# Shaping a helical minibinder against a cyanobacterial MarR regulator

A surface that mixes hydrophobic side chains with long, flexible charged ones poses a chemical problem: a binder must cover the nonpolar parts without stripping water from polar groups that it cannot pair. The site considered here, on a MarR family transcriptional regulator from Cyanobacteriota, is such a surface. All structures and outcomes below are computed, and none rests on a binding measurement.

Target sequence: MSTDQLFVNAPNPEDFAGFLIWQLSNKWEKYVNQQLKEFNTSQGECFHLISILQLSARLREVTQVDIARVTGGSMMNTSKILKSLEKKQWVTRKTASDPRAKKVEITEAGIAIAKDTAMVLGKANEAFFGENHTKELIAVLQEINQNHS

Starting design, a minibinder of 92 residues: SSSDILEDFRSQLDDFFRSIESSKGNLEKLEKIQEKFEEFQRAFEEFVASFPESGSGDDEEERDDIEHLRRAMRFLEIILDVFIEEARRREQ

Predicted starting complex, target first:
Amino acid sequence: MSTDQLFVNAPNPEDFAGFLIWQLSNKWEKYVNQQLKEFNTSQGECFHLISILQLSARLREVTQVDIARVTGGSMMNTSKILKSLEKKQWVTRKTASDPRAKKVEITEAGIAIAKDTAMVLGKANEAFFGENHTKELIAVLQEINQNHS
Amino acid sequence: SSSDILEDFRSQLDDFFRSIESSKGNLEKLEKIQEKFEEFQRAFEEFVASFPESGSGDDEEERDDIEHLRRAMRFLEIILDVFIEEARRREQ
């Protein structure tokens, strides 16, 4: 038996949605972070900034737990990103009404970066995903996301 | 009362969010929304400028509401700008 025939019927991982999500997530992150290079930031930081601004429109105080719930990220990763944003002076962290918690506030510099990078992210999204299937893709992803809320 | 006025601003802002979402991809509608939003922002800032500086604790809740509305307007401005630029690119 030749080694060529031994692998002809192997399953293709690209037939599995979980693999495609993982693969596309890696490609998308690399692509968009290159577009954000001139801002010395990343997609993760930018989405956290806009999420904090959106939450601050509804909540008297925005905590790390609130942010993690909206972004779907871990508390550890959220804390790491918030430390980076605080070092850049794009957010501040202060003692909340509950002294065991800290509130997160976006600064004017953070809002300015969020605005500029939102434009970059919008353009990058259109270029990377294209227009032909974007509406259908968004609808399917939203449905799956809601099923795992 | 100033509480009723702030509630009216909140209601109008919610209407703007809905109008922007339903107008995605339509540059003409989005640009009309932007003009109305700029007028809305001016009206809000004129209200804030006329807001009495009392220094009493009774004003704290209303000042919090003003800050929340301002943050919501900043968020809406970002979303509107992104949708307009997307629509402009599609018309080329």

The binder meets the target with its third helix. At one end, binder D65 and H68 engage the stretch from target S56 to R60, where a helix runs into a loop. In the middle, binder R71, F75 and I78 lie on a helical surface that includes target L53 and A114, while binder R74 pairs with target E108, and binder E77 and D81 with target K115. Farther along, binder V82, E85 and R89 reach target A118, M119 and E126. Every mutation is in this binder helix, and each trial builds on the best design so far.

## Trial 1: I78T

I78T leaves the predicted hold on the target about as it is in the starting design. Isoleucine lies against target I50, A114 and K115, whereas the smaller threonine touches target L53 and K115. Binder R90 also gains a salt bridge with target E126. Threonine shares the branched β-carbon of isoleucine, which may let it fill enough of the same space. The mutation is not kept.

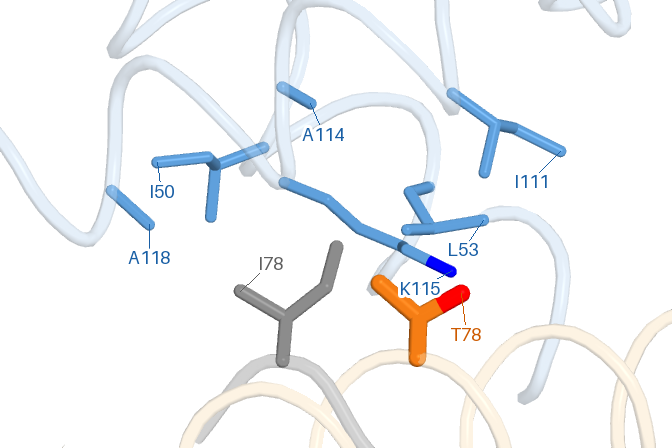
I78T, with the old side chain in gray, the new one in orange, and target I50, L53, I111, A114, K115 and A118 in blue. These views use one predicted model apiece and draw its polar contacts as dashes; the text goes by what most predictions agree on, which may be fewer bonds.

## Trial 2: H68N and A72L

When H68N and A72L are introduced into the starting design, predicted binding declines sharply. Binder H68 originally hydrogen-bonds to the backbone of target S56 and L59 and leans on target R60, while binder A72 rests on target A57. The variant cannot be placed reliably, so its contacts are unknown. Leucine may be too large for so close an approach, but the two effects cannot be separated. Both mutations are dropped.

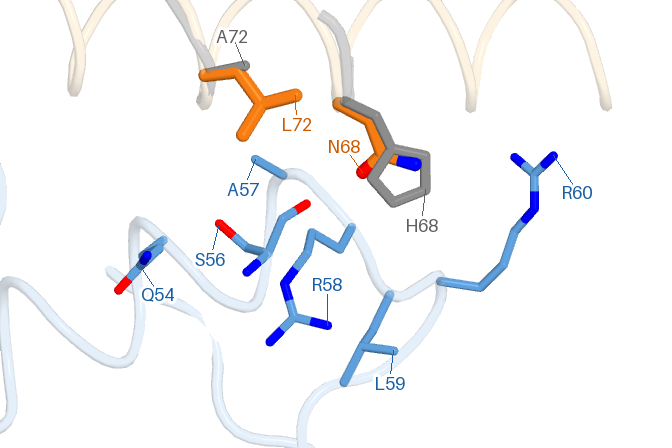
H68N and A72L, laid onto the earlier design's pose, beside target Q54 and S56 through R60.

## Trial 3: E61W, H68T, V82W and R90H

Together, E61W, H68T, V82W and R90H are predicted to make the binder adhere far less well than the starting design. Beforehand, binder E61 only grazes target R60 and binder R90 has no steady partner, whereas H68 bonds to the target backbone and V82 sits on target A118. No dependable bound arrangement emerges afterward. Threonine may fall short of the backbone, or tryptophan may crowd the target helix, but neither is tested alone. The starting design stands.

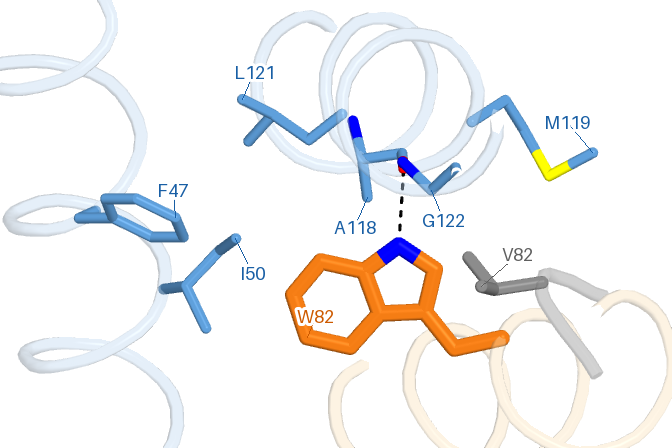
V82W among target F47, I50, A118, M119, L121 and G122.

## Trial 4: D64L and D81M

With D64L and D81M, binding is expected to increase relative to the starting design. Binder position 64 makes only marginal contact with target R60, as either aspartate or leucine. Position 81 trades a salt bridge with target K115 for packing against target K115 and M119.

Lysine has a long hydrocarbon stem, and a flexible methionine can cover it along with the nearby target methionine, while binder E77 still pairs with the charge. This makes D81M the likelier contributor, although it is not isolated. Both mutations are carried forward.

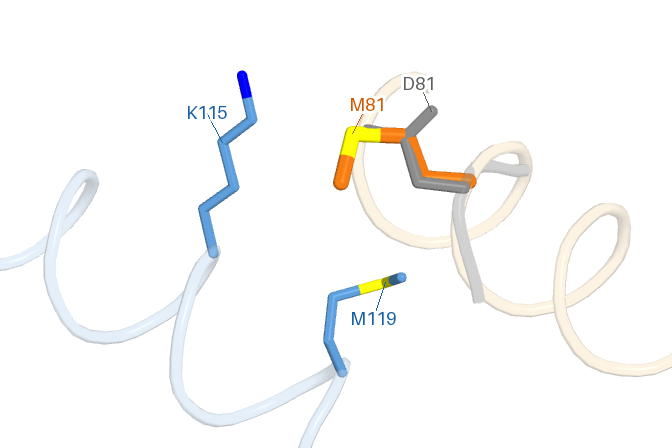
D81M beside target K115 and M119.

## Trial 5: A72D and R90L

In the variant carrying A72D and R90L, modelled recognition of the target is much poorer than in the best design so far. Binder A72 faces target A57, and binder R90 only brushes target E126 and E131. The variant has no trustworthy placement. Pressing a carboxylate against a methyl group would cost hydration without supplying a partner, though removing an arginine near two glutamates could also matter. Neither mutation is retained.

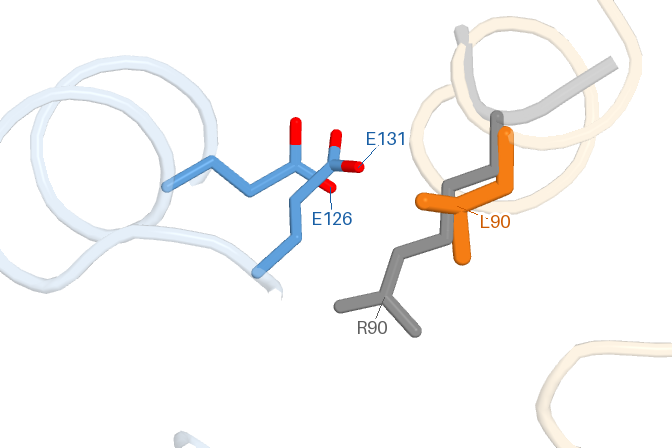
R90L, laid onto the earlier design's pose, near target E126 and E131.

## Trial 6: L64Q, E67Y, H68N and E85D

The variant with L64Q, E67Y, H68N and E85D is predicted to bind more tightly than the best design so far. Binder Q64 lies along target R60 and hydrogen-bonds to it, where leucine scarcely made contact. Binder Y67 lightly touches target S56 and E105, whereas the glutamate had no steady partner. Binder N68 stays against target A57, and its backbone hydrogen bonds go to target S56 and L59, where the histidine most recently reached S56 and A57. Binder D85 keeps the contact with target M119.

Elsewhere, binder A72 eases off target A57, and a close approach of like charges between binder E86 and target E126 disappears. Better polar pairing at the loop is a plausible cause, but no single mutation can be credited. Because N68 is accommodated here, A72L becomes the stronger suspect in trial 2. All four mutations are carried forward.

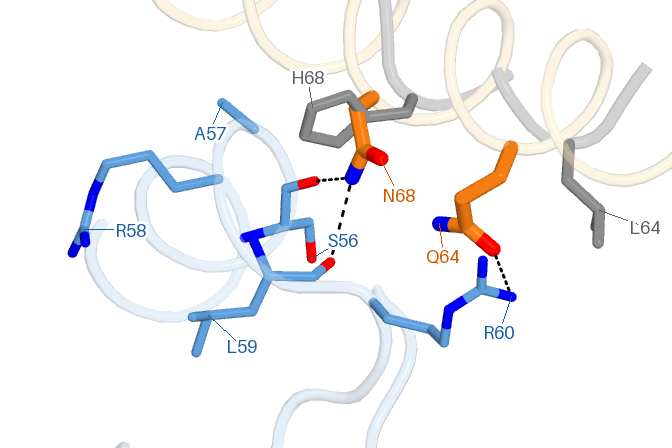
H68N and L64Q alongside target S56, A57, R58, L59 and R60.

## Trial 7: A72S

A72S leaves the computed hold on the target looser than in the best design so far. Serine sits against target A57, which alanine now only skims. Binder R71 gains a hydrogen bond to the backbone of target I106, while binder Q64 loses its bond to target R60. That loss, or the cost of confining an unpaired hydroxyl, may explain the decline. Alanine stays.

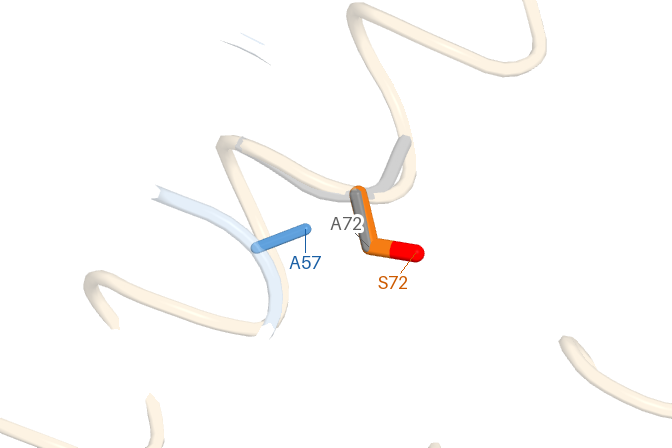
A72S opposite target A57.

## Trial 8: I78L

When I78L is introduced into the best design so far, predicted binding declines. Leucine keeps the contacts with target A114 and K115 but exchanges target I50 for A118, and binder R74 comes close to the like-charged target K115. Losing I50 is unlikely to be the whole reason, since threonine loses it without evident cost in trial 1. The position may instead prefer a β-branched shape, which leucine lacks. Isoleucine is retained.

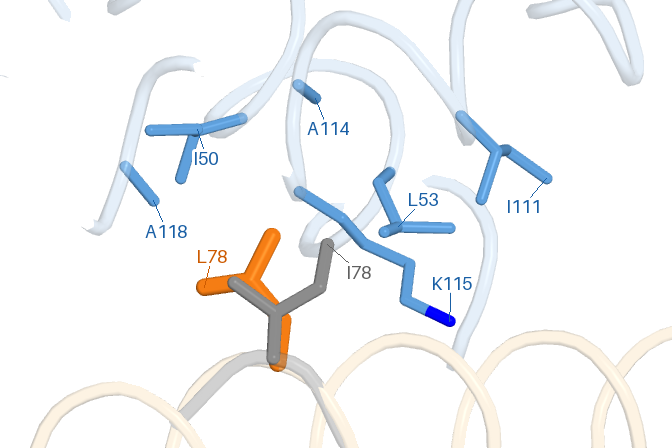
I78L among target I50, L53, I111, A114, K115 and A118.

## Trial 9: E61Q

E61Q is predicted to make the binder adhere about as well as the best design so far. The glutamate forms a salt bridge with target R60, whereas glutamine has no lasting contact, and binder R71 picks up packing against target A57. A salt bridge at the rim competes with water and may be worth little, especially with binder D65 also available to the arginine. The mutation is not adopted.

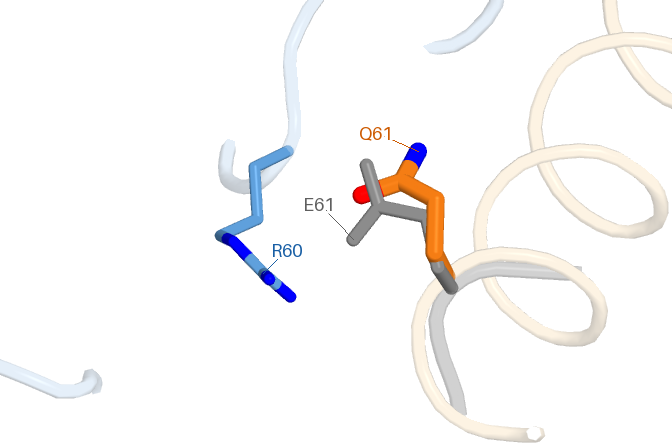
E61Q near target R60.

## Trial 10: N68F, R74W, I78Q and V82I

With N68F, R74W, I78Q and V82I, binding is expected to decrease relative to the best design so far. Binder F68 lies over target R58, L59 and R60 but cannot make the backbone hydrogen bonds of asparagine. Binder W74 keeps target I111 while giving up target L53 and the salt bridge with E108. Binder Q78 leaves target I50 and A114 for L53 and I111, and adds a hydrogen bond to its contact with K115. Binder position 82 moves from target A118 to K115.

The whole binder shifts, bringing its F17 onto target A57 and R58 and its R10 near the like-charged target R60. Binder Q64 parts from target R60, and binder R71 from target L53. The new contacts apparently do not repay the lost ones, although no one mutation can be blamed. None is kept.

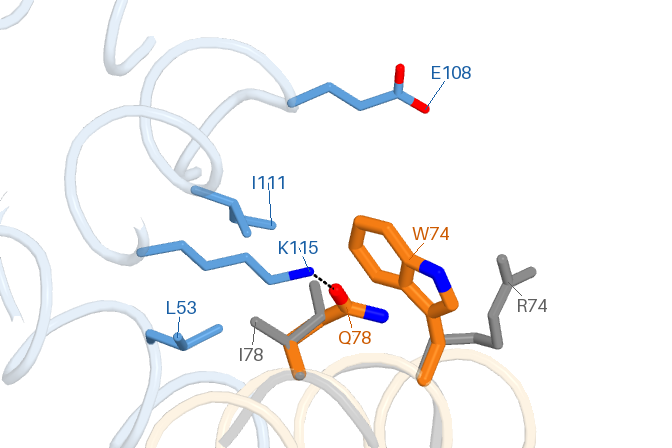
I78Q and R74W, with the old binder laid onto the new pose, beside target L53, E108, I111 and K115.

## Trial 11: E77K and V82T

In the variant with E77K and V82T, predicted recognition is far poorer than in the best design so far. Binder E77 ordinarily pairs with target K115, and binder V82 rests on target A118. The variant yields no reliable complex. E77K replaces an attraction with a likely repulsion, and V82T brings a hydroxyl to a nonpolar contact, so either could contribute. Both are discarded.

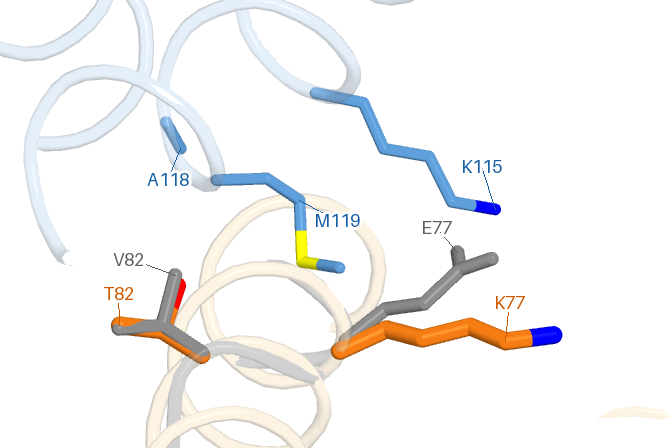
V82T and E77K, laid onto the earlier design's pose, with target K115, A118 and M119.

## Trial 12: Q64D and E77K

The variant with Q64D and E77K is predicted to bind much more weakly than the best design so far. It gives up both the glutamine that lies along and bonds to target R60 and the glutamate that pairs with target K115, and its own placement is uncertain. Aspartate suits arginine in charge but has less reach than glutamine. Two large declines now share E77K, which implicates the charge reversal without isolating it. Neither mutation is carried forward.

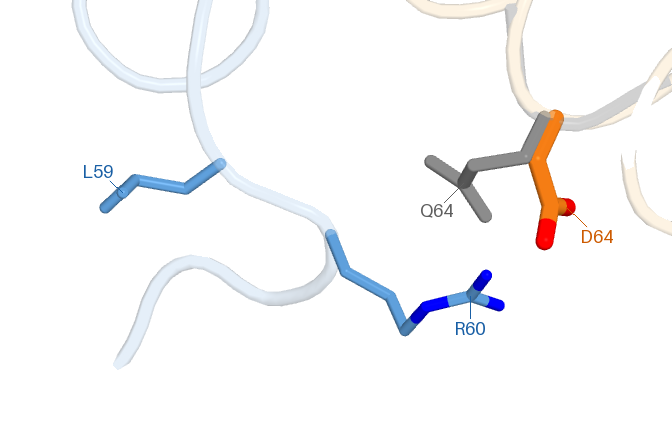
Q64D, laid onto the earlier design's pose, beside target L59 and R60.

## Trial 13: D85Y

D85Y leaves the modelled hold on the target far looser than in the best design so far. Tyrosine keeps the contact with target M119 and adds one with target K123, while binder R89 loses its packing against that lysine. The ring may displace the arginine, but this modest exchange does not explain so large a decline. Aspartate stays.

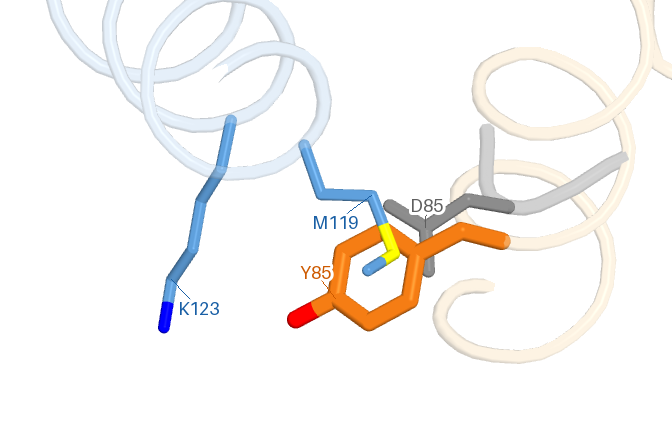
D85Y beside target M119 and K123.

## Trial 14: R71Y and I78E

When R71Y and I78E enter the best design so far, predicted binding falls steeply. Before the change, binder R71 lies on target L53 and S56, and binder I78 on target I50, A114 and K115. No credible placement is found afterward. Glutamate would carry a charge into largely nonpolar surroundings, and a rigid tyrosine ring may fit less readily than a flexible arginine. Their shares are unresolved, and both are dropped.

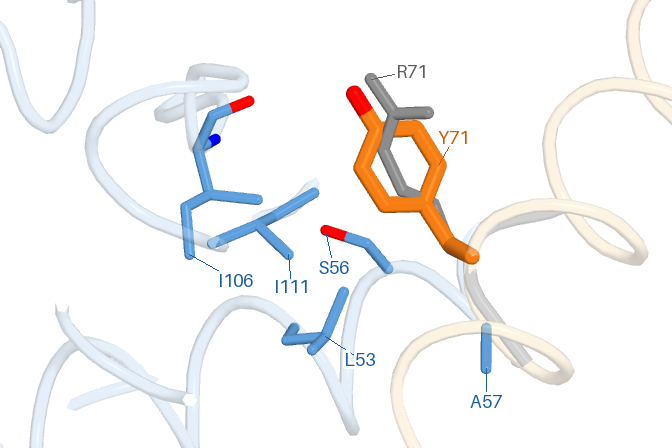
R71Y, laid onto the earlier design's pose, among target L53, S56, A57, I106 and I111.

## Trial 15: R71V

R71V is predicted to make the binder adhere better than the best design so far. Valine preserves the contacts with target L53 and S56 and adds target I106. The arginine forms no salt bridge here, so a compact nonpolar side chain probably serves the same packing role without confining a charge.

Binder E61 gains a backbone hydrogen bond with target R60, and binder R63 approaches the like-charged target K94 and K103. Binder Q64 loses a hydrogen bond to target R60, while binder N68 and R74 lose packing against target A57 and L53, respectively. R71V is carried forward.

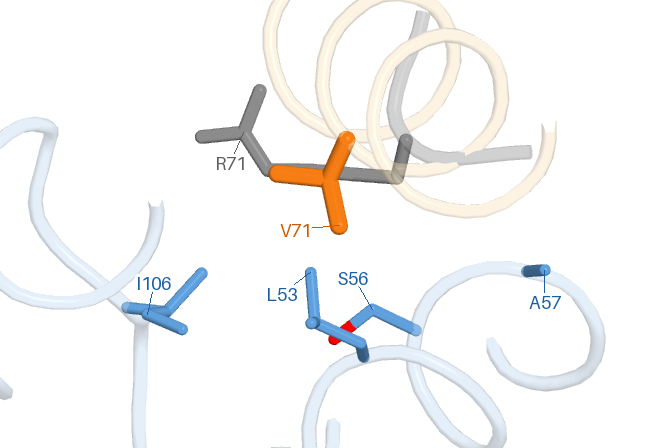
R71V among target L53, S56, A57 and I106.

## Trial 16: E60N and R63K

With E60N and R63K, binding is expected to decrease relative to the best design so far. Binder E60 forms a salt bridge with target K103, and binder R63 forms one with target E105 despite lying near target K94 and K103. Neither replacement keeps a steady contact. Losing both ion pairs with the target strands seems to outweigh any relief from repulsion. The mutations are not kept.

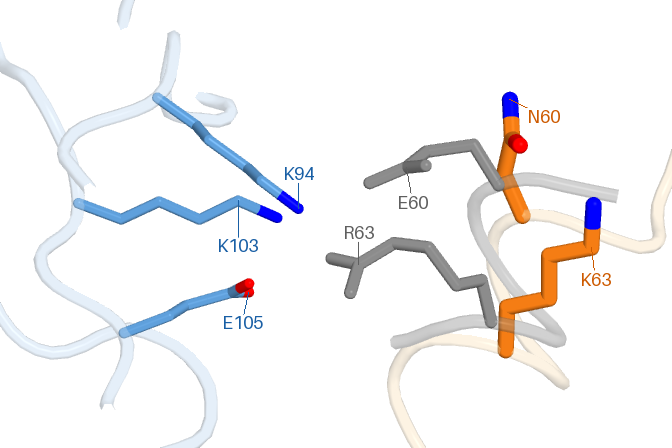
R63K and E60N near target K94, K103 and E105.

## The final design: D64Q, E67Y, H68N, R71V, D81M and E85D

The best design overall comes from trial 15 and is predicted to bind far better than the starting design, with a confidently modelled interface. It carries D81M from trial 4, the four mutations of trial 6, and R71V.

Final sequence: SSSDILEDFRSQLDDFFRSIESSKGNLEKLEKIQEKFEEFQRAFEEFVASFPESGSGDDEEERQDIYNLRVAMRFLEIILMVFIDEARRREQ

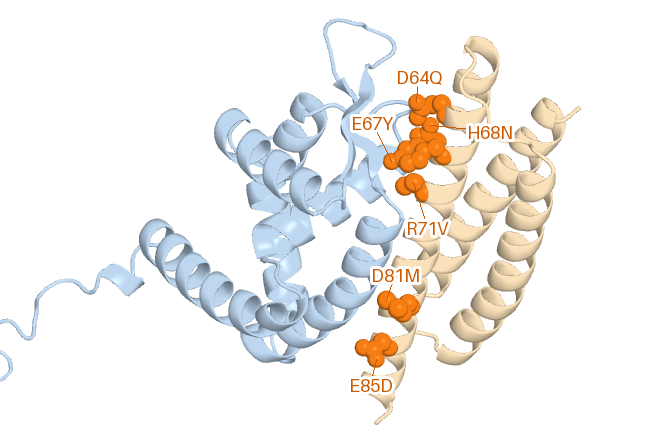
The whole final complex, with the target in pale blue, the binder in pale orange, and side chains that differ from the start as orange spheres.

## What this target wants from a binder

The predictions favor a helix with a closely fitted nonpolar center. Binder V71 covers target L53 and I106, alanine suits binder position 72 opposite target A57, and a β-branched residue appears to suit binder position 78 against target A114 and K115. Binder F75, which is never varied, and V82 complete this face. Target K115 seems best served by a glutamate at binder position 77 for its charge and a methionine at 81 for its stem and for target M119.

Around that center, the favored design is polar. Amides at binder positions 64 and 68 hydrogen-bond to the backbone around target R60. Binder E60, R63, D65, R74 and R89 pair with target K103, E105, R60, E108 and E126, respectively, whereas the salt bridge from binder E61 appears dispensable.

Single mutations argue against serine at binder position 72, leucine at 78 and especially tyrosine at 85. With less certainty, because the mutations come in groups, the predictions also disfavor a positive charge at 77, acids at 72 or 78, and bulky replacements at 68, 71, 72, 74 or 82.